Minibinder variants against a Bailinhaonella thermotolerans ricin B lectin domain-containing protein

Target sequence: MLVAAAGLGVLATTVVTTPSSAAPAKAGHGPYYYIIAGHSGRSLMAETRWTPDGPGVLQAGGNDASHHWRVLNWGHAVVLVNRHTGLCATVPLGDDRRVRQERCDTGVLIRERATWRVESPRALWAGRYQHFRSYYNGDCMDVYGKSRRKFKIVQHFPCHGDWNQRFRLVRVPGT

Starting binder: KLTKFEKLLIEAWEDLAKENPERAKEQAKSFKKDYKQGKLDIDPEFAKAMLKAFKDFEKEQAKQ

Predicted structure:
């Protein structure tokens, strides 16, 4: 008597089939997101030009790939990889108050400096505003001087709850 | 075995390779150099997977 044992593997992946923006089922790149500053409504951009201290992040408001971010999420942790530069938004070593772009792959120290804590992963994916707090030093991502103008630096600064420290994700269409 | 974070990093690099091949090539070169010199504090399985992704990319580029 042969008993066929059907393996009952409960797949952890629950796929909610939604009619989406018509992307094929085959994997490509993305999705990508704009990161929108709460006080200005402007998107964040990676600096693409060389600087002596390395490229930073700016409040800008454009739509090209330097304004697009891949958001790697694990629990409350997010890592923000720029579509154009391939670099991670980080808190740099030393006294540098800017958010910088650095390689994502250099080890444990870069992981902490490249990792931001969101208070609610659910709010993150719902596109709601919240702090992005550094796992490295506890500072918040912050638009310098609460400026509403283009090309202002993004810094890390003690958290205070004002809108220049609140950011939300908006999906880049077609990704 | 790769962690979820490591898998996402590889996918992000593969996306960069499609979007900006010149920068992806620069990053792969830097990674290989640092790895060879023992400068990376990374899991060997992650390093192996990254190197495989680089080789696959180079093979794909050679077809063109």
């Amino acid at each position: 008597m042969l008993v066929a044992a059907a393996g009952l593997g409960v797949l952890a992946t629950t796929v909610v089939t939604t009619p989406s923006s018509a992307a094929p089922a085959k994997a490509g790149h993305g999705p990508y997101y704009y990161i929108i500053a709460g006080h200005s409504g402007r998107s964040l951009m990676a600096e693409t030009r060389w600087t002596p201290d390395g490229p930073g992040v700016l409040q800008a408001g454009g739509n090209d790939a330097s304004h697009h971010w891949r958001v790697l999420n694990w629990g409350h942790a997010v890592v923000l990889v720029n579509r154009h530069t391939g670099l991670c938004a980080t808190v740099p070593l030393g006294d540098d108050r800017r958010v910088r772009q650095e390689r994502c792959d250099t080890g444990v120290l870069i992981r902490e400096r490249a990792t931001w804590r969101v208070e609610s992963p659910r709010a993150l994916w719902a596109g709601r505003y919240q702090h992005f707090r550094s796992y490295y030093n506890g500072d918040c991502m912050d638009v310098y001087g609460k400026s509403r103008r283009k090309f202002k630096i993004v810094q890390h600064f003690p958290c205070h709850g004002d809108w220049n420290q609140r950011f939300r994700l908006v999906r880049v269409p077609g990704t | 075995k790769l962690t979820k974070f490591e898998k996402l990093l590889i996918e992000a690099w593969e996306d960069l390779a499609k979007e900006n091949p010149e920068r992806a090539k620069e990053q792969a070169k830097s990674f290989k150099k640092d790895y060879k010199q023992g400068k990376l504090d990374i899991d060997p399985e992650f390093a192996k997977a990254m190197l495989k992704a680089f080789k696959d990319f180079e093979k794909e580029q050679a077809k063109q």

All structures and binding outcomes here are computed predictions, and none has been measured experimentally.

Each variant is built on the best design so far, called the reference, which is initially the starting binder. D41P/I42A changes two binder loop residues that graze the target around Thr106 and Gly107. The predicted result is a setback, so the reference stays. The variant has no reliable placement; proline's rigidity or alanine's smaller size may unsettle the loop.

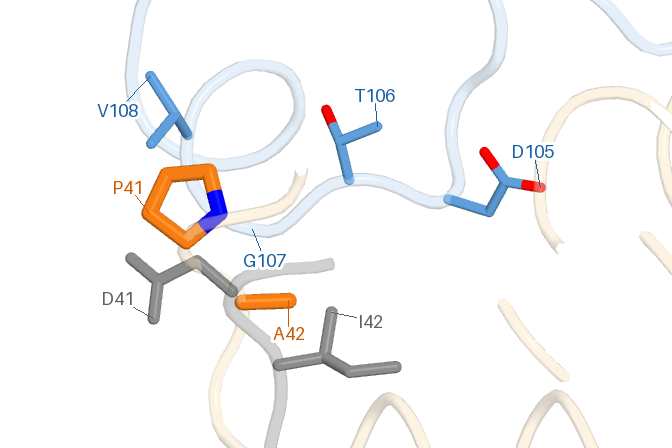
D41P/I42A near target Asp105 to Val108, with old side chains gray, new ones orange and target residues blue. Here and below, any dashes link polar atoms that lie close in one sampled model; only those that persist from model to model count as bonds in the text.

N20Q/L40Y alters binder loop residues Asn20, which hydrogen-bonds to the target's His84 backbone, and Leu40, which rests on target Thr106. Engineered into the reference, these swaps loosen predicted binding. The pose is uncertain, but both replacements are larger and may fit poorly.

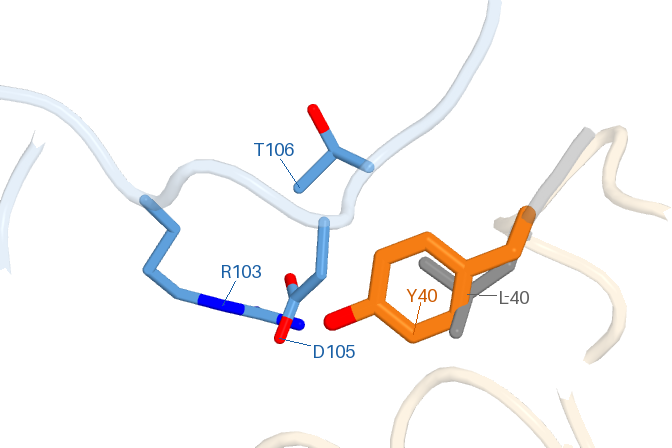
L40Y overlaid on the reference pose, near target Arg103, Asp105 and Thr106.

L9K/D15S lies in the binder's first helix, where Leu9 touches target Leu72, and Asp15 meets target His29 and Gly30 and forms a salt bridge with Arg70. The resulting complex is likely looser than with the reference. No dependable pose emerges. Putting a charge against leucine and removing an ion pair could each be costly.

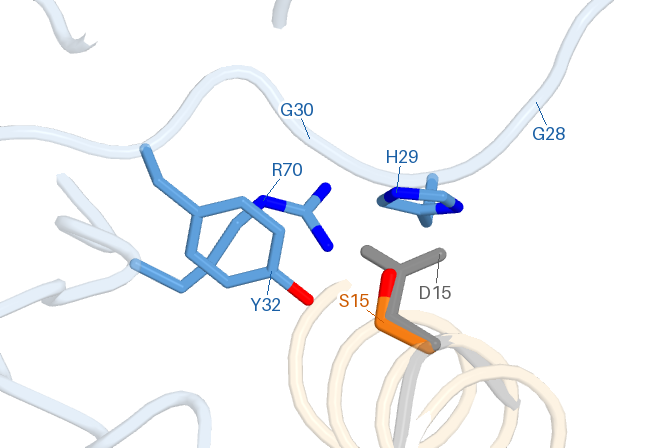
D15S overlaid on the reference pose, near target His29, Gly30 and Arg70.

R23F/K39M replaces Arg23 in the binder's second helix, which hydrogen-bonds to the target's Thr48 backbone and lies against Thr85, and loop residue Lys39, which brushes target Thr106. In summary, the prediction is a setback. The new contacts are unresolved, though a phenylalanine side chain cannot supply arginine's hydrogen bond.

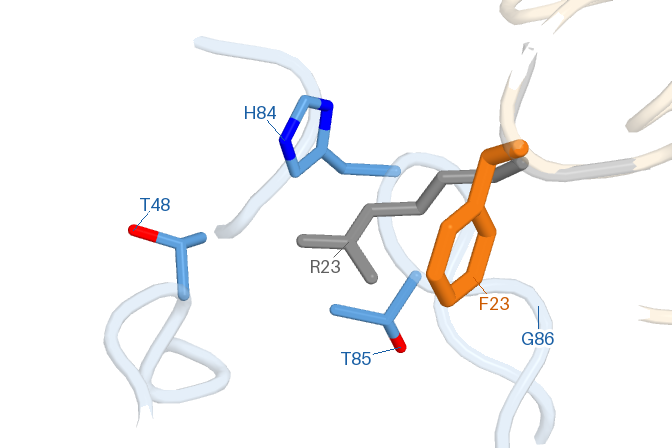
R23F overlaid on the reference pose, near target Thr48, His84 and Thr85.

F31Y/K39S adds a hydroxyl to the binder's second-helix Phe31, which sits against target Asp105, and shortens Lys39 at the fringe of target Thr106. These swaps are predicted to weaken binding. Without a trustworthy pose, the contacts offer no explanation.

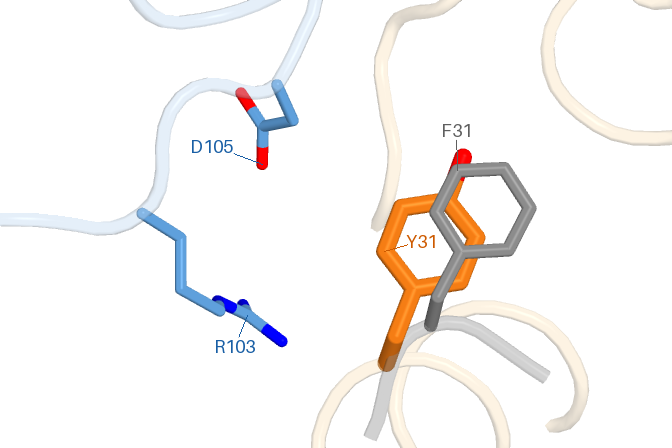
F31Y beside target Arg103 and Asp105.

R23L changes only binder Arg23, the partner of target Thr48 and Thr85. The complex bearing it is expected to be looser. Its geometry is uncertain, but this isolated swap suggests that nonpolar bulk cannot replace arginine's reach and hydrogen bonding.

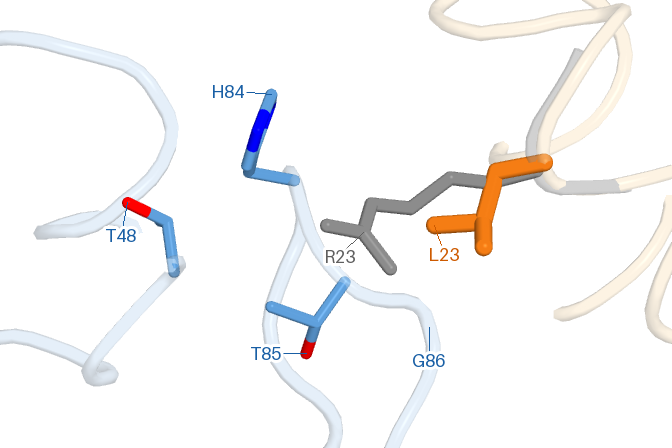
R23L overlaid on the reference pose, near target Thr48, His84 and Thr85.

F5Y/D41Q affects the binder's first-helix Phe5, which contacts target Val79 and Arg111, and loop residue Asp41, which skims target Thr106 to Val108. The computed outcome is a setback. The variant cannot be placed reliably; a hydroxyl beside nonpolar Val79 may be unwelcome, though either swap could be responsible.

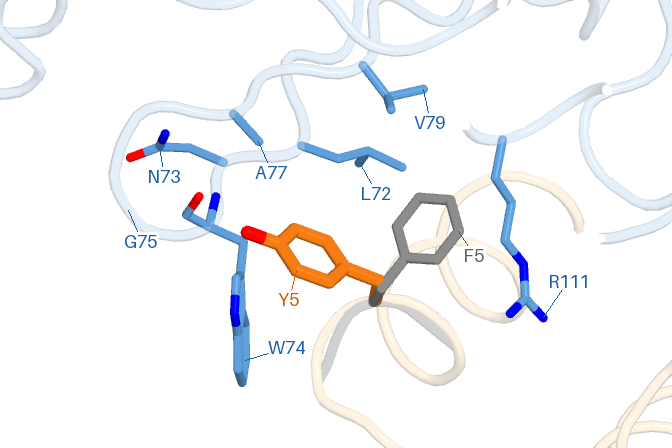
F5Y overlaid on the reference pose, near target Leu72, Trp74, Val79 and Arg111.

K4F/E11L removes two charges from the binder's first helix: Lys4, in faint contact with target Asn73 and Trp74, and Glu11, paired with target Arg70. Built into the reference, the swaps loosen modelled binding. No clear pose results, but leucine's inability to form that salt bridge is a plausible cause.

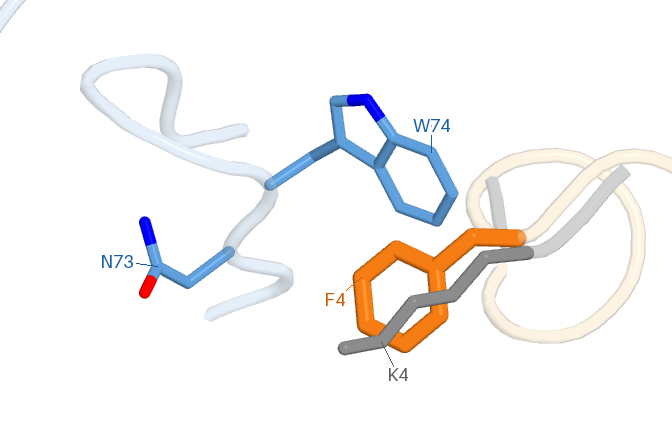
K4F overlaid on the reference pose, near target Asn73 and Trp74.

L8M/K39E changes the binder's first-helix Leu8, which leans on target Leu72, and reverses the charge of Lys39 near target Thr106. The complex is predicted to be looser. With its arrangement unresolved, neither methionine's flexibility nor the new charge can be singled out.

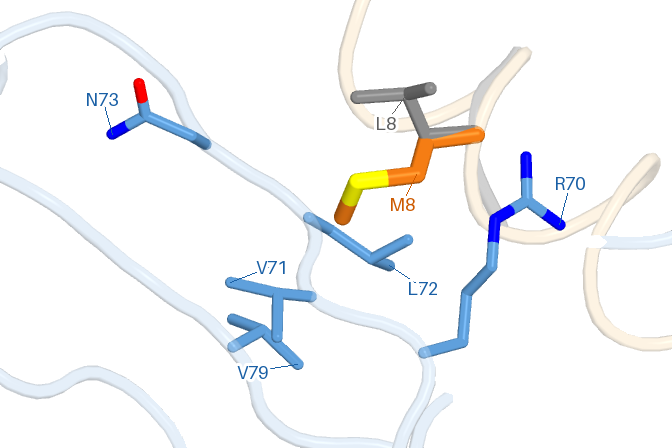
L8M overlaid on the reference pose, near target Arg70, Leu72 and Val79.

L9M/E19Q swaps two first-helix binder residues, Leu9 against target Leu72 and Glu19 in a salt bridge with target Arg83. The prediction amounts to a setback, leaving the starting binder as the reference. The placement is doubtful, although neutral glutamine would give up the attraction to Arg83.

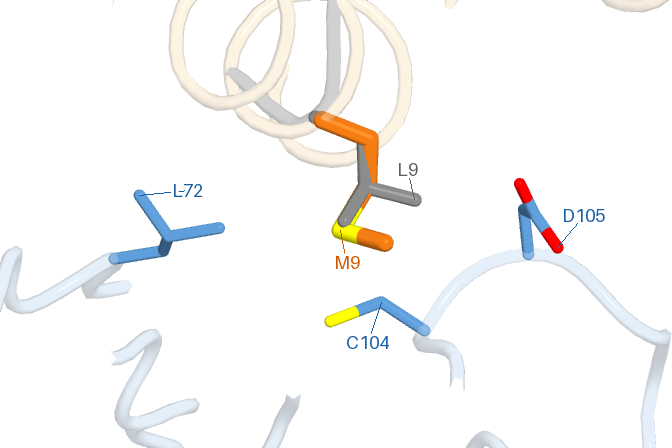
L9M overlaid on the reference pose, near target Leu72, Cys104 and Asp105.

Q27H replaces the binder's second-helix Gln27, which hydrogen-bonds to the backbone of target Thr85 and Gly86. Engineered into the reference, it greatly tightens predicted binding and is carried forward. His27 hydrogen-bonds to target Asp105 instead. Binder Leu9 also gains contact with Asp105, and binder Asp15 and Lys18 with target Gly28. The histidine ring can donate a hydrogen bond to a carboxylate, and this anchor may help seat both helices.

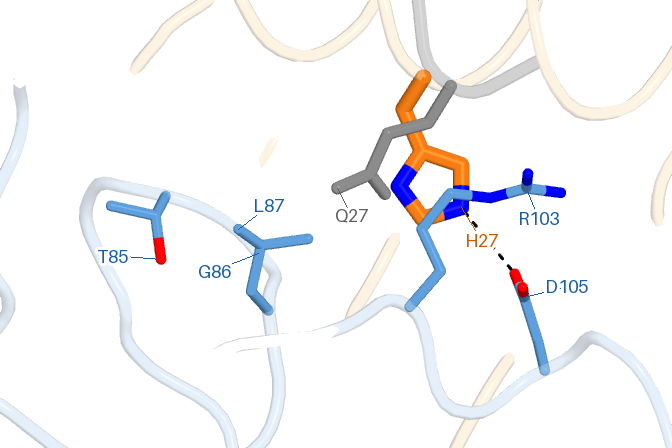
Q27H among target Thr85, Gly86, Arg103 and Asp105.

L8F/D34Y puts aromatic rings at binder Leu8, next to target Leu72, and at second-helix Asp34, which forms a salt bridge with target Arg103. The complex is likely far looser than with the Q27H reference. No convincing pose is found. Crowding at position 8, the missing ion pair or both could account for the drop.

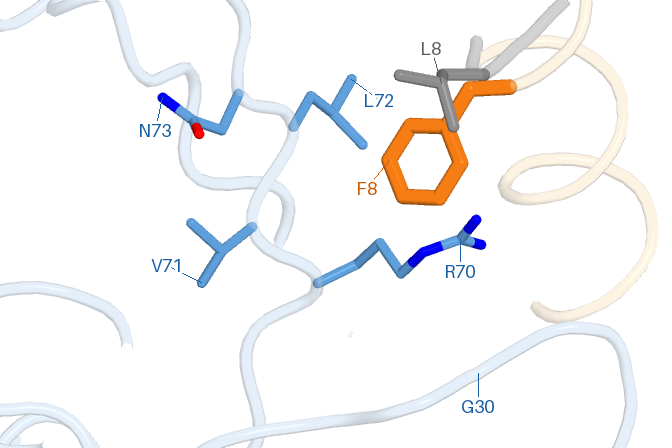
L8F overlaid on the reference pose, near target Arg70, Leu72 and Asn73.

A12V/K52E enlarges the binder's first-helix Ala12, which touches target Val81, and reverses the charge of third-helix Lys52, which has no lasting target contact. The predicted result is an improvement, and both swaps join the reference. Val12 reaches target Arg70 as well as Val81, while Glu52 stays off the interface. Binder Leu8 gains those same two partners and Leu16 gains target His84, although Phe5 loses target Trp74 and Arg111, and Asp15 its bond to target Gly30. Valine probably fills spare space, but a contribution from Glu52 cannot be excluded.

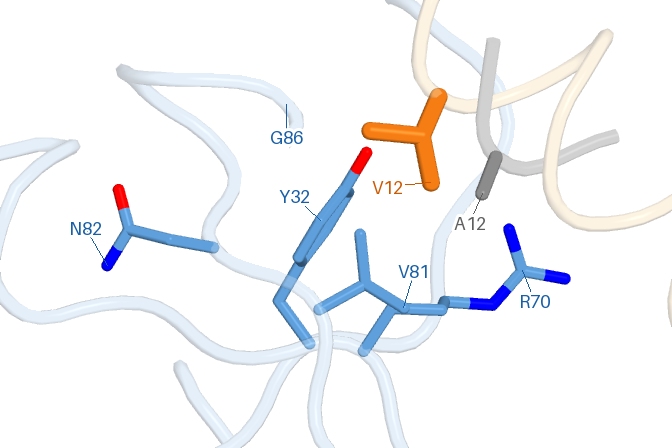
A12V beside target Tyr32, Arg70 and Val81.

D15L/L16A changes neighbors in the binder's first helix. Asp15 now touches target Gly28 and hydrogen-bonds to Tyr32 and the His29 backbone, while Leu16 covers target His84 and Thr85. Introduced together, the swaps sharply loosen predicted binding and are dropped. The pose is unreliable, but leucine's side chain cannot make those hydrogen bonds, and alanine may leave a gap.

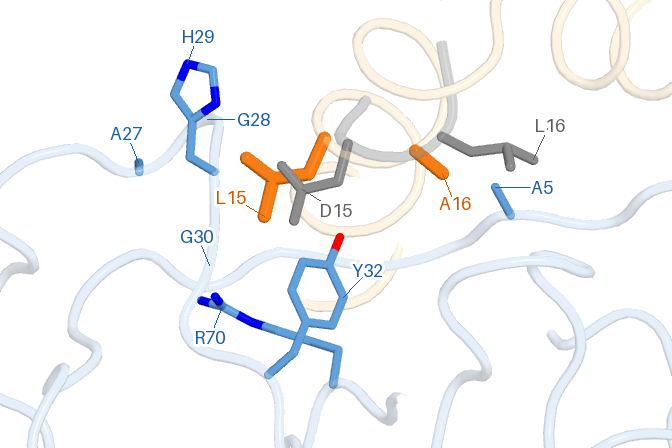
D15L/L16A with target Gly28, His29, Tyr32 and Arg70.

E11M replaces binder Glu11, which lies against target His29 and forms a salt bridge with Arg70. The complex is expected to be looser than with the reference. Met11 keeps the His29 contact but loses the bridge, and binder Phe5 regains target Arg111. Consistent with K4F/E11L, the negative charge appears to be what matters here.

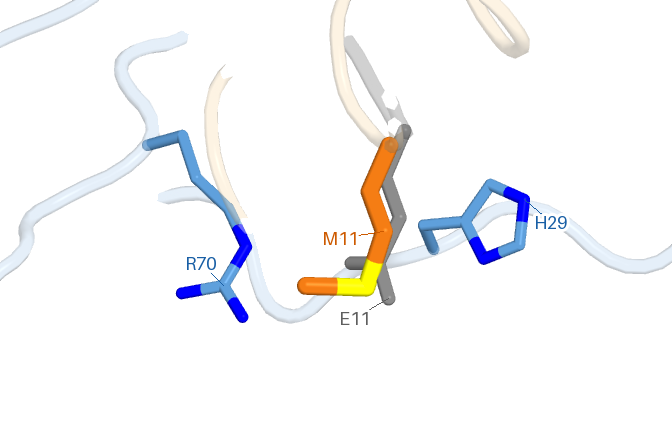
E11M beside target His29 and Arg70.

L16F/K18R changes binder Leu16, on target His84 and Thr85, and first-helix Lys18, which just reaches target Gly28. The computed outcome is an improvement, and both swaps are kept. Phe16 extends across target His84, Thr85 and Gly86, whereas Arg18 only grazes Gly28 and His29. Binder Phe5 recovers target Trp74, Asp15 pairs with target Arg70, and Asn20 bonds to the target's Arg83 backbone, while binder Leu8 and Leu9 lose some packing. The broad ring plausibly covers this target loop better, though neither swap is tested alone.

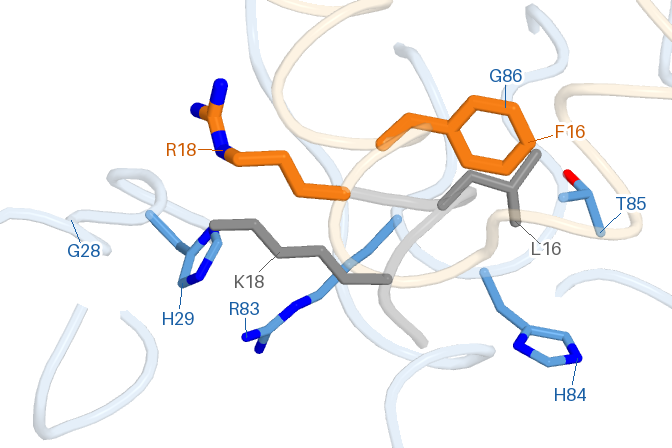
L16F/K18R with target Gly28, His29 and Arg83 to Gly86.

R23Y/D41K replaces binder Arg23, now hydrogen-bonded to target His84 and the Thr48 backbone, and Asp41, now joined backbone to backbone with target Thr106. Engineered into the reference, the pair weakens predicted binding. Tyr23 keeps the Thr48 bond and rests on His84 and Thr85 without bonding to them, and Lys41 only skims Thr106 and Gly107. Binder His27 also trades its bond to target Asp105 for contacts with Thr85 to Leu87. Any of these lost hydrogen bonds could explain the decline.

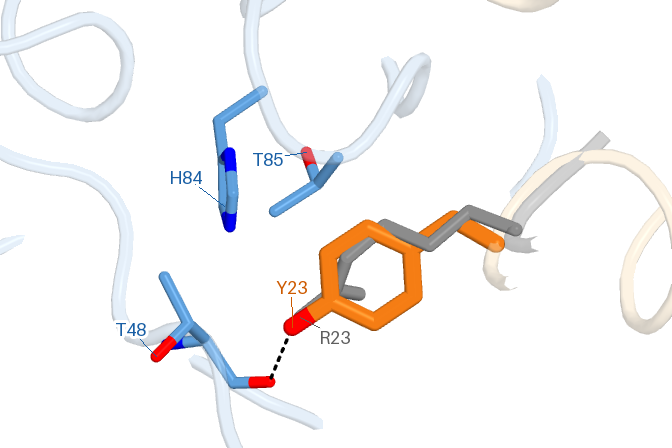
R23Y beside target Thr48, His84 and Thr85.

F5S/S30M changes binder Phe5, nestled among target Leu72, Trp74 and Val79, and second-helix Ser30, which lightly touches target Arg103. The complex is likely far looser than with the reference. Ser5 retains only Trp74, while Met30 makes a backbone hydrogen bond to Arg103. Uncovering the hydrophobic patch probably costs more than that bond returns.

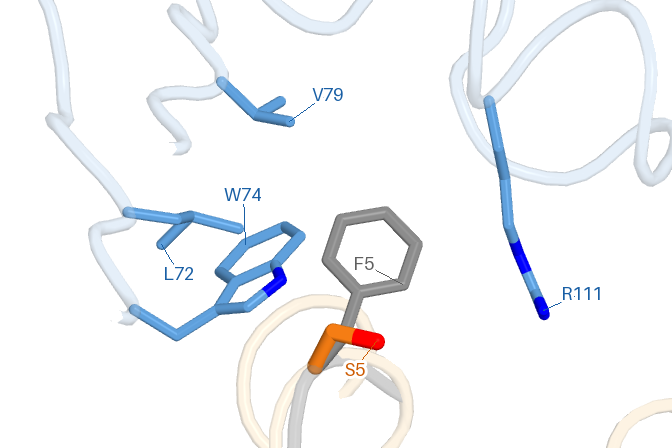
F5S beside target Leu72, Trp74, Val79 and Arg111.

The best design overall carries A12V/L16F/K18R/Q27H/K52E. It has a confidently modelled interface and is predicted to bind far better than the starting binder.

Final sequence: KLTKFEKLLIEVWEDFARENPERAKEHAKSFKKDYKQGKLDIDPEFAKAMLEAFKDFEKEQAKQ

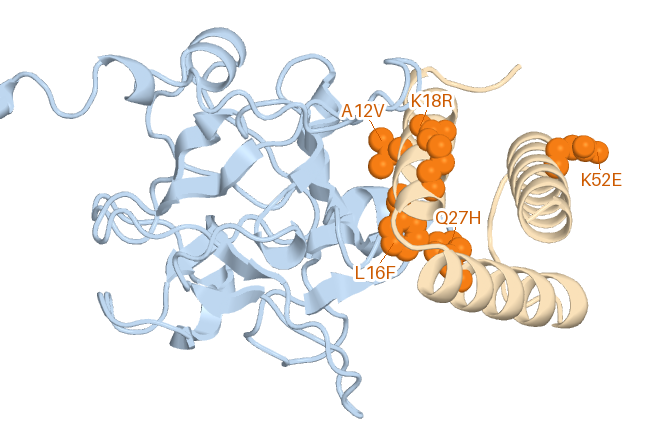
The final complex, with the target pale blue, the binder pale orange and side chains that differ from the start as orange spheres.

The predictions favor a binder whose first helix presents a nonpolar face to the target's strands. Binder Phe5 covers target Leu72, Trp74 and Val79, Leu8 and Leu9 join it on Leu72, and Val12 meets target Arg70 and Val81. Further along, binder Phe16 covers the target's His84 to Gly86 loop. Added bulk at positions 12 and 16 appears helpful, though each arrives with a second swap.

Around that face, the predictions favor matched polar partners. The clearest evidence, from single swaps, supports histidine at binder position 27 for target Asp105, glutamate at 11 for target Arg70, and arginine at 23 for target Thr48 and His84. Acidic binder residues at 15, 19 and 34 complement target Arg70, Arg83 and Arg103, respectively. Binder Asn20 bonds to target Arg83 and His84, binder Phe31 and Phe46 lie against target Asp105, and the binder loop at 40 to 42 holds target Thr106.

The changes to avoid, on these predictions, are neutralizing the acids that face target arginines, replacing binder Arg23 with a nonpolar or aromatic residue, and making the hydrophobic face smaller or more polar. Much of this rests on paired swaps without a reliable pose, so the overall pattern is firmer than the blame on any one of those swaps.